The target is a DUF1735 domain-containing protein from Chitinophagia.

Target sequence: MKNYKILLVALPFMLIACSKGGDSPAPVTPPVVIVPEADIAFKIEIPASTEIDYTKIYGAIGGSQAINVNITSALPKDGVTIDVKVNKDVDNTSVFTNNITSTTAASNAITISSLSPGVLSTATVVVTSKTKSANTSTKTFKIAAK

Starting minibinder sequence: MKKKLEKTLKELFKINGFSEEEYKKQKKVYLKAFEGGDKESQEDLIELLEDWIEEYKEKKKKQ

The two are predicted to dock like this:
Amino acid sequence: MKNYKILLVALPFMLIACSKGGDSPAPVTPPVVIVPEADIAFKIEIPASTEIDYTKIYGAIGGSQAINVNITSALPKDGVTIDVKVNKDVDNTSVFTNNITSTTAASNAITISSLSPGVLSTATVVVTSKTKSANTSTKTFKIAAK
Amino acid sequence: MKKKLEKTLKELFKINGFSEEEYKKQKKVYLKAFEGGDKESQEDLIELLEDWIEEYKEKKKKQ
């Protein structure tokens, strides 16, 4: 009964030392547990905490529209960028831009402005990880001022 | 529904003082968005434009 601890521990470690001949054993470090960064997911919400219908055209009173960009995935450790661009559908000319260069907040308020009455535009919202730039998510919706 | 959309757009763009050239351009992109939507989205677009026209008419009465 005294020897069961020694037998369980000793045998696996000696096999590693002999495998290649000529290589010094590296210092044993604890296993690094790598947790992959979550894929970015977000909702666009109009005030009242309601996700928009991305197939609908939104009418903005007074040429402006407050939105919330609500990140629903786990946030990247260095946070995200949020880029909002609104372009006219007729010719892709720019109406509005807003770039949040760094945020660690799940909820991010942005006010779209400079919309013209009756001019159909497309808002494009891009959320990108500052840790892994390939981790990005895009949503679009259509908007015009009333 | 397409005919109703075109009528509503024409009225709206007249109110906004769009030139015929600007109206033709905007009509094209609204029709594309309309035809790409489901029935509910199509009805919502027409309602949006009709509500806007009614708001403008109410403002004119109060002047």
């Amino acid at each position: 009964m005294k020897n069961y601890k020694i037998l369980l521990v000793a045998l696996p470690f000696m096999l590693i030392a002999c495998s290649k001949g000529g290589d010094s054993p590296a210092p044993v470090t604890p296993p690094v547990v790598i947790v992959p960064e979550a894929d970015i997911a977000f909702k666009i919400e109009i005030p009242a905490s309601t996700e928009i219908d991305y197939t609908k055209i939104y009418g903005a009173i007074g040429g402006s529209q407050a939105i919330n960009v609500n990140i629903t995935s786990a946030l990247p450790k260095d946070g995200v960028t949020i880029d909002v661009k609104v372009n006219k559908d007729v010719d892709n000319t720019s109406v509005f831009t807003n770039n949040i260069t760094s945020t660690t907040a799940a909820s991010n308020a942005i006010t779209i402005s400079s919309l013209s009455p009756g001019v159909l535009s497309t808002a494009t919202v891009v959320v990108t990880s500052k840790t892994k730039s390939a981790n990005t998510s895009t949503k679009t919706f259509k908007i015009a001022a009333k | 529904m397409k005919k109703k959309l075109e009528k509503t757009l024409k009225e709206l763009f007249k109110i906004n003082g769009f030139s015929e050239e600007e109206y033709k351009k905007q009509k094209k992109v609204y029709l594309k968005a309309f035809e790409g939507g489901d029935k509910e989205s199509q009805e919502d677009l027409i309602e949006l434009l009709e509500d806007w026209i009614e708001e403008y008419k109410e403002k004119k009465k109060k002047q």

All structures and binding outcomes here are computed predictions, and none has been measured in an experiment.

## Trial 1: positions 26 and 52

What happens with arginine in place of the binder's Gln26 and glutamine in place of its Trp52? Gln26 rests on the target's Val119 and hydrogen-bonds to the backbone of its Leu120, while Trp52 lies against the target's Lys146.

Result: The pair is expected to reduce affinity sharply, so the starting design remains the current lead. The variant has no reliable predicted placement on the target, and either swap could be responsible.

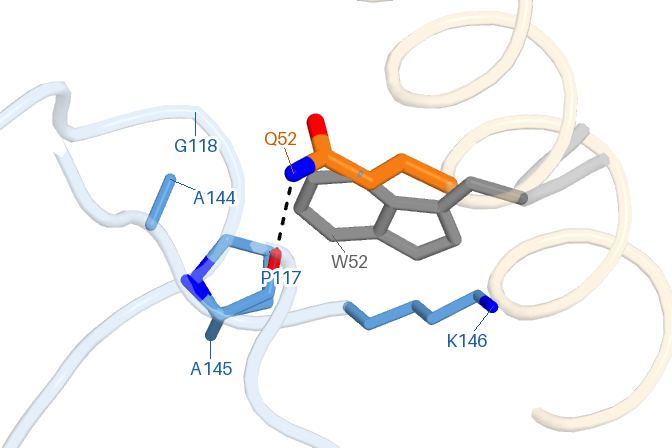
Glutamine (orange) in place of Trp52 (gray), with target residues including Ala144, Ala145 and Lys146 in blue. Dashes in these pictures mark polar contacts in a single prediction; the text follows the consensus of the predictions, so the two can differ.

## Trial 2: positions 41 and 45

How does the binder fare with aspartate in place of Ser41 and serine in place of Leu45? In its third helix, Ser41 hydrogen-bonds to the target's Thr55 and Leu45 meets the target's Ile57.

Result: This variant is expected to be a much weaker binder and is set aside. Its position on the target is uncertain. The added charge or the lost hydrophobic surface might be the cause.

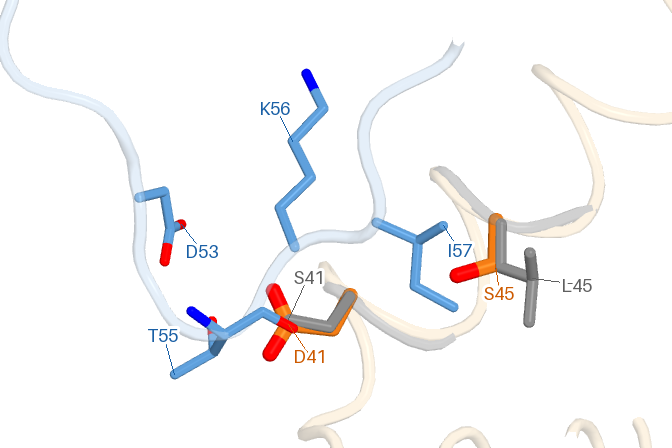
Aspartate in place of Ser41 and serine in place of Leu45, overlaid on the earlier pose near the target's Thr55, Lys56 and Ile57.

## Trial 3: position 25

What about valine in place of Lys25, which leans on the target's Val90 from the binder's second helix?

Result: The swap is predicted to diminish binding and is not kept. Valine still touches Val90, so the contacts do not explain the loss. One possibility is that its branched side chain suits a helix less well than lysine.

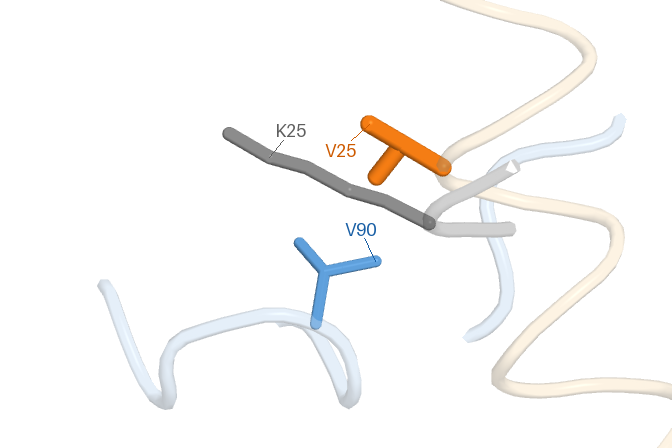
Valine in place of Lys25, beside the target's Val90.

## Trial 4: position 45

What comes of phenylalanine in place of Leu45, the binder residue against the target's Ile57?

Result: Predicted affinity is about the same, and the current lead stands. The ring keeps the contact with Ile57, while the binder's Ser41 loses its hydrogen bond to the target's Thr55. The extra bulk seems to fit without adding anything.

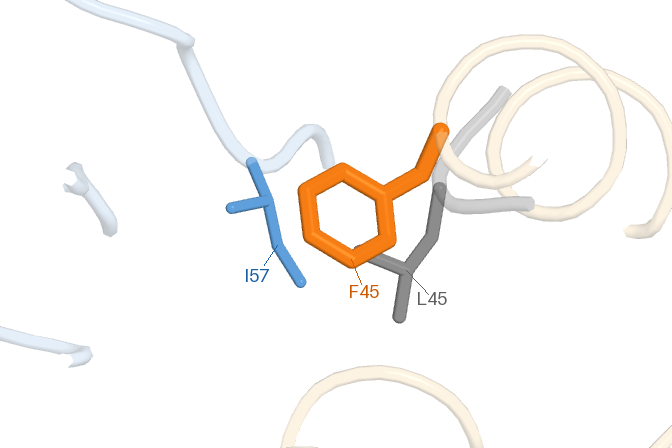
Phenylalanine in place of Leu45, next to the target's Ile57.

## Trial 5: position 55

What is the effect of tyrosine in place of Glu55, which forms a salt bridge from the binder's third helix to the target's Lys146?

Result: The variant comes out level in the prediction and is not adopted. The new tyrosine only grazes the target's Ile61, but the binder's Tyr56 now lies against Lys146. That contact may compensate, or the salt bridge may be worth little.

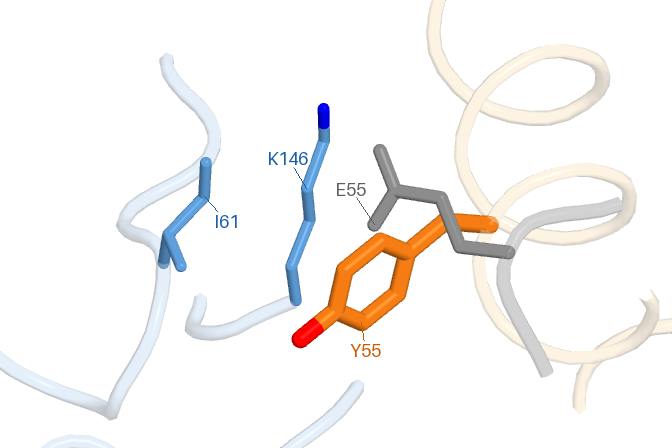
Tyrosine in place of Glu55, with the target's Ile61 and Lys146.

## Trial 6: positions 30 and 48

How does the binder respond to asparagine in place of Tyr30 and arginine in place of Leu48? Tyr30, in the second helix, sits against the target's Gly118 and Leu120 and hydrogen-bonds to the Gly118 backbone. Leu48, in the third, touches the target's Ile57.

Result: Together the swaps are expected to hurt badly, and both are dropped. No dependable bound arrangement emerges. Each puts a polar group where there was hydrophobic contact, but their effects cannot be separated.

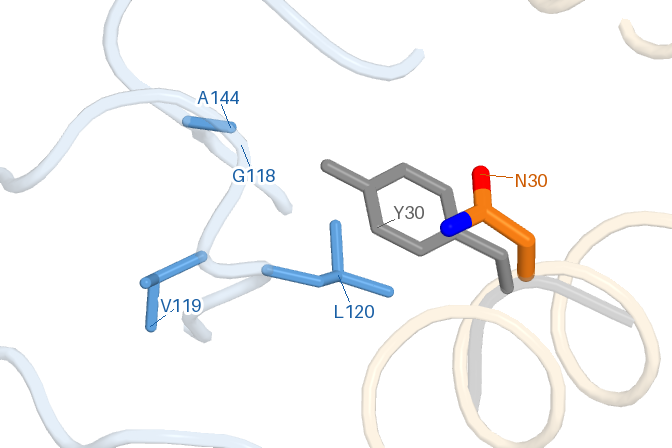
Asparagine in place of Tyr30, overlaid on the earlier pose near the target's Gly118, Val119 and Leu120.

## Trial 7: position 48

What does serine in place of the binder's Leu48 do, given that the leucine rests on the target's Ile57?

Result: Little change in affinity is expected, and leucine stays. Serine just brushes the target's Lys56 and Ile57. The binder's Phe18 picks up the target's Pro117, while its Ala33 and Ser41 lose the target's Lys142 and Thr55, respectively. The binder appears able to adjust to a small residue here.

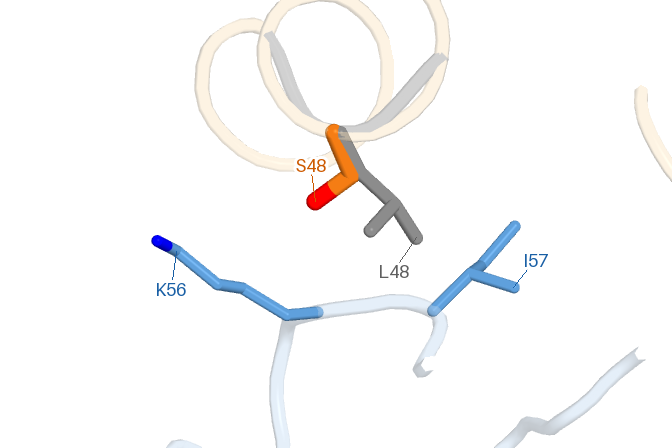
Serine in place of Leu48, with the old binder overlaid on the new pose near the target's Lys56 and Ile57.

## Trial 8: positions 25 and 30

What follows from tyrosine in place of Lys25 and serine in place of Tyr30? The binder's Lys25 touches the target's Val90, and its Tyr30 engages the target's Gly118 and Leu120.

Result: The variant comes out far behind in the prediction, with no trustworthy placement, and is discarded. Like trial 6, it removes Tyr30, which casts suspicion on that loss without isolating it.

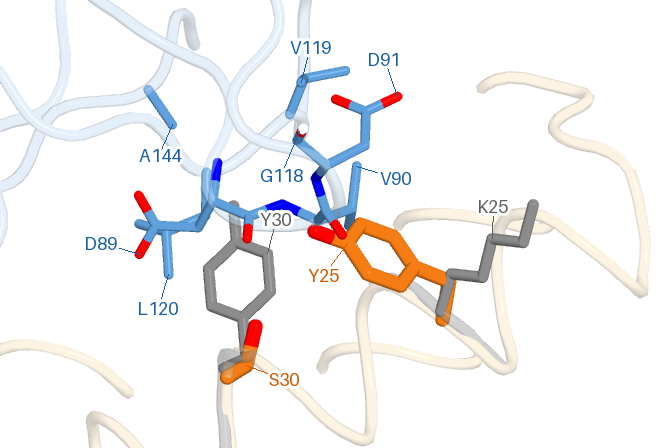
Tyrosine in place of Lys25 and serine in place of Tyr30, overlaid on the earlier pose near the target's Val90, Gly118 and Leu120.

## Trial 9: position 16

What happens with leucine in place of Asn16, which sits in the binder's first helix and hardly reaches the target's Pro117 and Gly118?

Result: This swap is expected to enhance affinity, and the variant becomes the current lead. Leucine settles against Pro117. The proline ring offers a nonpolar surface, which leucine probably covers better than the small, polar asparagine.

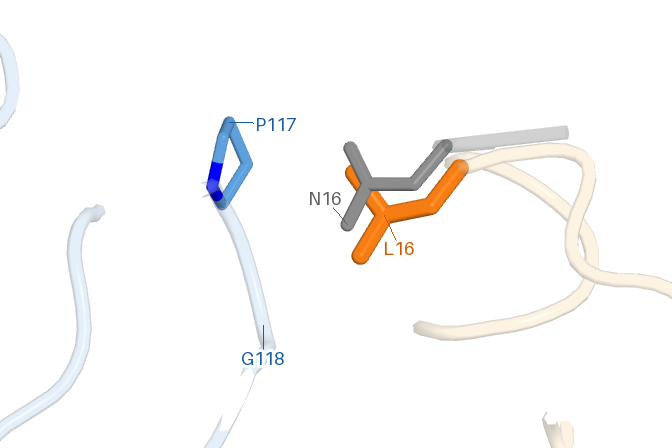
Leucine in place of Asn16, by the target's Pro117 and Gly118.

## Trial 10: position 33

What about phenylalanine in place of Ala33, a residue in the binder's second helix that touches the target's Lys142?

Result: A large boost in binding is predicted, and this design takes over as the current lead, carrying Leu16 with it. The ring keeps Lys142 and also reaches the target's Lys56 and Ile57. It likely fills space that alanine leaves empty, lying against the isoleucine and the nonpolar stems of the lysines.

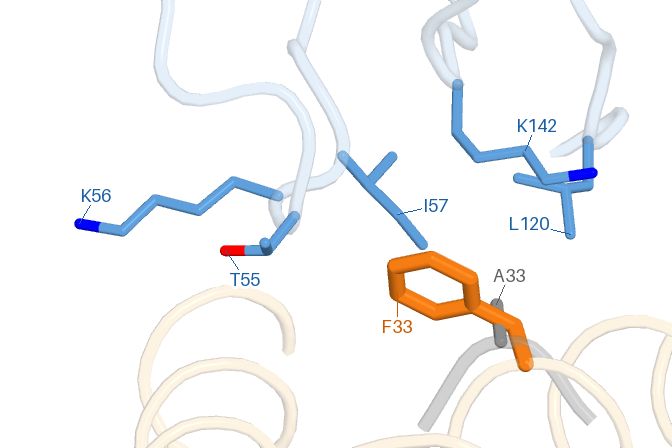
Phenylalanine in place of Ala33, among the target's Lys56, Ile57 and Lys142.

## Trial 11: position 26

How does the current lead fare with lysine in place of Gln26, which contacts the target's Val119 and hydrogen-bonds to the backbone of its Leu120?

Result: A much weaker binder is expected, so glutamine stays. Lysine makes only glancing contact with the target's Val90 and Val119, the hydrogen bond is gone, and the binder's Phe13 leaves the target's Gly118. A long, charged side chain may fit poorly among these nonpolar residues, which would also agree with the arginine in trial 1.

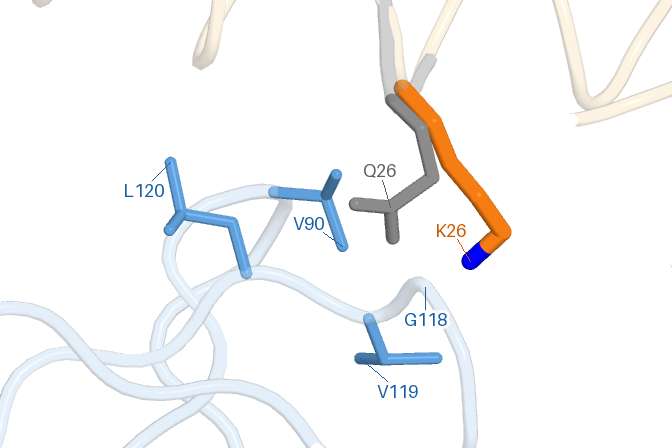
Lysine in place of Gln26, near the target's Val90, Val119 and Leu120.

## Trial 12: position 30

What comes of threonine in place of the binder's Tyr30? In the current lead, the tyrosine touches the target's Ile57, Gly118 and Leu120 and hydrogen-bonds to the Gly118 backbone.

Result: The swap is predicted to diminish binding greatly and is not kept. Threonine scarcely reaches Leu120, and the binder's Trp52 loses contact with the target's Ala144. Threonine is probably too short to supply either the packing or the hydrogen bond.

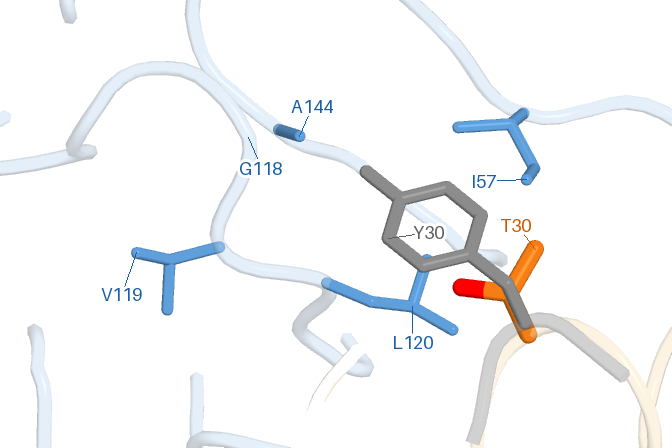
Threonine in place of Tyr30, with the target's Ile57, Gly118 and Leu120.

## Trial 13: position 45

What does phenylalanine in place of Leu45 do in the current lead, where the leucine still meets the target's Ile57?

Result: This time it comes out behind in the prediction, and leucine is retained. The ring touches Ile57 just as in trial 4, so the contacts offer no explanation. The binder's Phe33 now also rests on Ile57, and a second ring may crowd it.

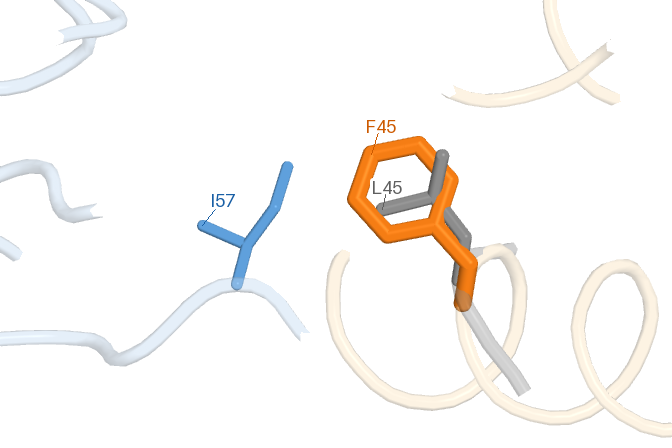
Phenylalanine in place of Leu45, beside the target's Ile57.

## Trial 14: position 30

What is the effect of methionine in place of Tyr30, the binder's link to the target's Ile57, Leu120 and Gly118 backbone?

Result: Methionine is expected to reduce affinity steeply, and the current lead is unchanged. It still reaches Ile57 and Leu120 but neither touches nor hydrogen-bonds to Gly118. Hydrophobic contact alone thus seems insufficient, and the position probably needs tyrosine's rigid ring, its hydroxyl, or both.

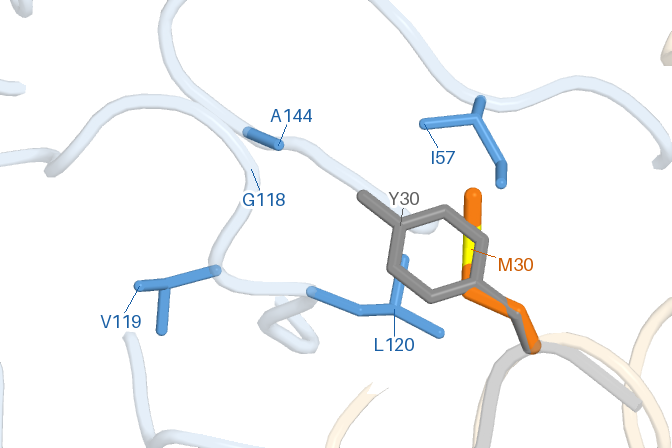
Methionine in place of Tyr30, with the target's Ile57, Gly118 and Leu120.

## Trial 15: positions 18 and 37

How does the binder respond to tyrosine in place of Phe18 and leucine in place of Gly37? Both lie in its loops, where Phe18 touches the target's Gly118 and Gly37 has no lasting target contact.

Result: The pair is expected to help, and both swaps enter the current lead. Tyr18 rests on the target's Pro117 and hydrogen-bonds to its backbone, presumably through the added hydroxyl. Leu37 reaches the target's Thr55, while the binder's Lys25 leaves the target's Val90. Either swap, or both, could account for the gain.

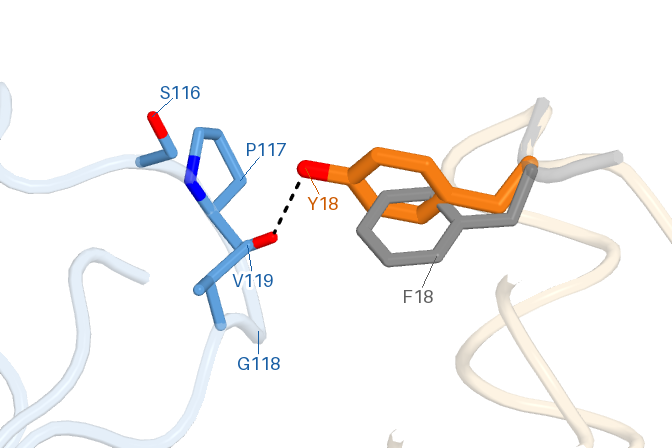
Tyrosine in place of Phe18, near the target's Ser116, Pro117 and Gly118.

## Trial 16: position 48

What about methionine in place of Leu48, which lies against the target's Ile57 from the binder's third helix?

Result: Binding is predicted to hold steady, and the swap is not carried forward. Methionine makes the same contact. Since serine is also tolerated, this position seems to contribute little that is specific.

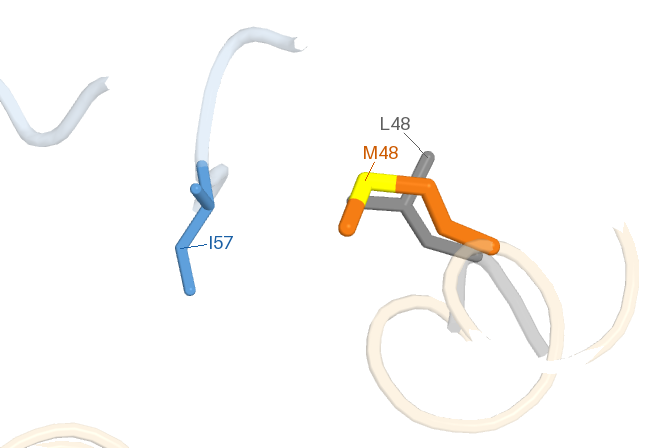
Methionine in place of Leu48, next to the target's Ile57.

## Trial 17: positions 16 and 55

What follows from histidine in place of Leu16 and aspartate in place of Glu55? The binder's Leu16 covers the target's Pro117, and its Glu55 pairs with the target's Lys146.

Result: The prediction is essentially a tie, so the current lead stands. Histidine also lies on Pro117, suggesting that covering the proline matters more than being strictly nonpolar. The shorter aspartate has no stable target contact. The binder's Tyr56 loses Lys146, and its Gln26 gains the target's Val90.

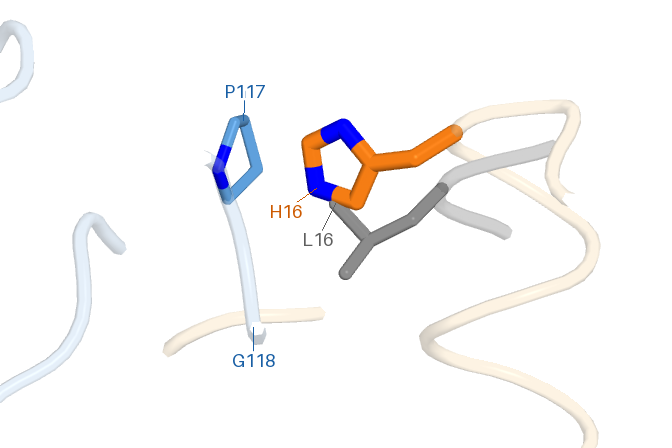
Histidine in place of Leu16, by the target's Pro117 and Gly118.

## Trial 18: positions 29 and 55

What happens with proline in place of Val29 and glutamine in place of Glu55? Val29, in the binder's second helix, touches the target's Asp89, Val90 and Leu120, and Glu55 forms the salt bridge to the target's Lys146.

Result: Expected affinity is much the same, and neither swap is adopted. Proline keeps Asp89 and Val90 but not Leu120, and glutamine only skims Lys146. The binder's Tyr18 stops packing against the target's Pro117, and its Gln26 gains Val90 but loses the hydrogen bond to Leu120. The contacts do not explain this tolerance, especially as proline usually strains a helix. Losing that hydrogen bond is probably not the whole explanation for trial 11.

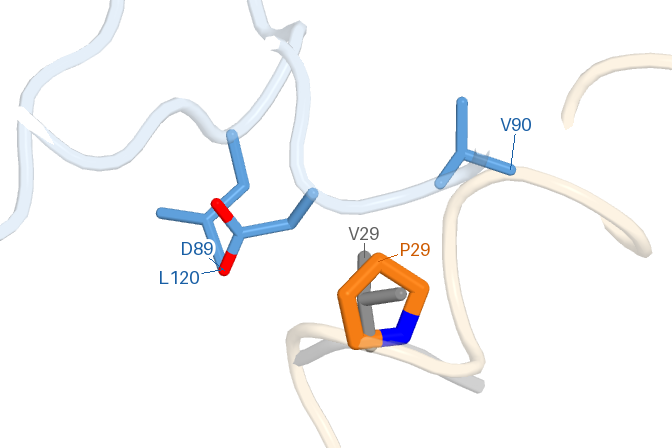
Proline in place of Val29, near the target's Asp89, Val90 and Leu120.

## What this target wants from a binder

The best design comes from trial 15 and differs from the start by Leu16, Tyr18, Phe33 and Leu37. It is expected to be a far stronger binder, and its interface is predicted with confidence.

Final sequence: MKKKLEKTLKELFKILGYSEEEYKKQKKVYLKFFEGLDKESQEDLIELLEDWIEEYKEKKKKQ

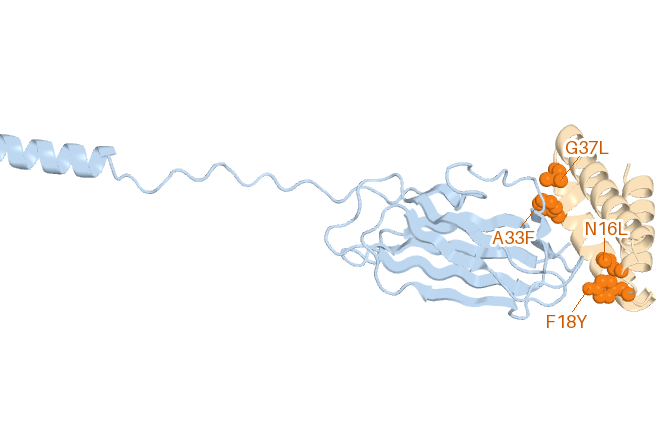
The final complex, with the target in pale blue, the binder in pale orange and the side chains that differ from the start as orange spheres.

The predictions favor an interface built on the binder's second helix. Position 30 wants tyrosine, which spans the target's Ile57 and Leu120 and hydrogen-bonds to its Gly118 backbone. Position 33 benefits from a large aromatic side chain, with phenylalanine reaching the target's Thr55, Lys56, Ile57 and Lys142. Position 26 does best with glutamine, against the target's Val119 and Leu120.

Around this center, the predictions favor covering the target's Pro117 from binder position 16, with leucine or apparently histidine. Tyr18 and Leu37 are favored as a pair, adding a backbone hydrogen bond at the target's Pro117 and contact with its Thr55. The binder's Phe13 and Trp52 also touch the target, though neither is tested alone. Binder positions 48 and 55, and perhaps 29, are forgiving, and the salt bridge to the target's Lys146 appears dispensable.

The predictions argue against replacing the binder's Tyr30 with a small or flexible residue, and against lysine at position 26, valine at 25, and phenylalanine at 45 once Leu16 and Phe33 are present.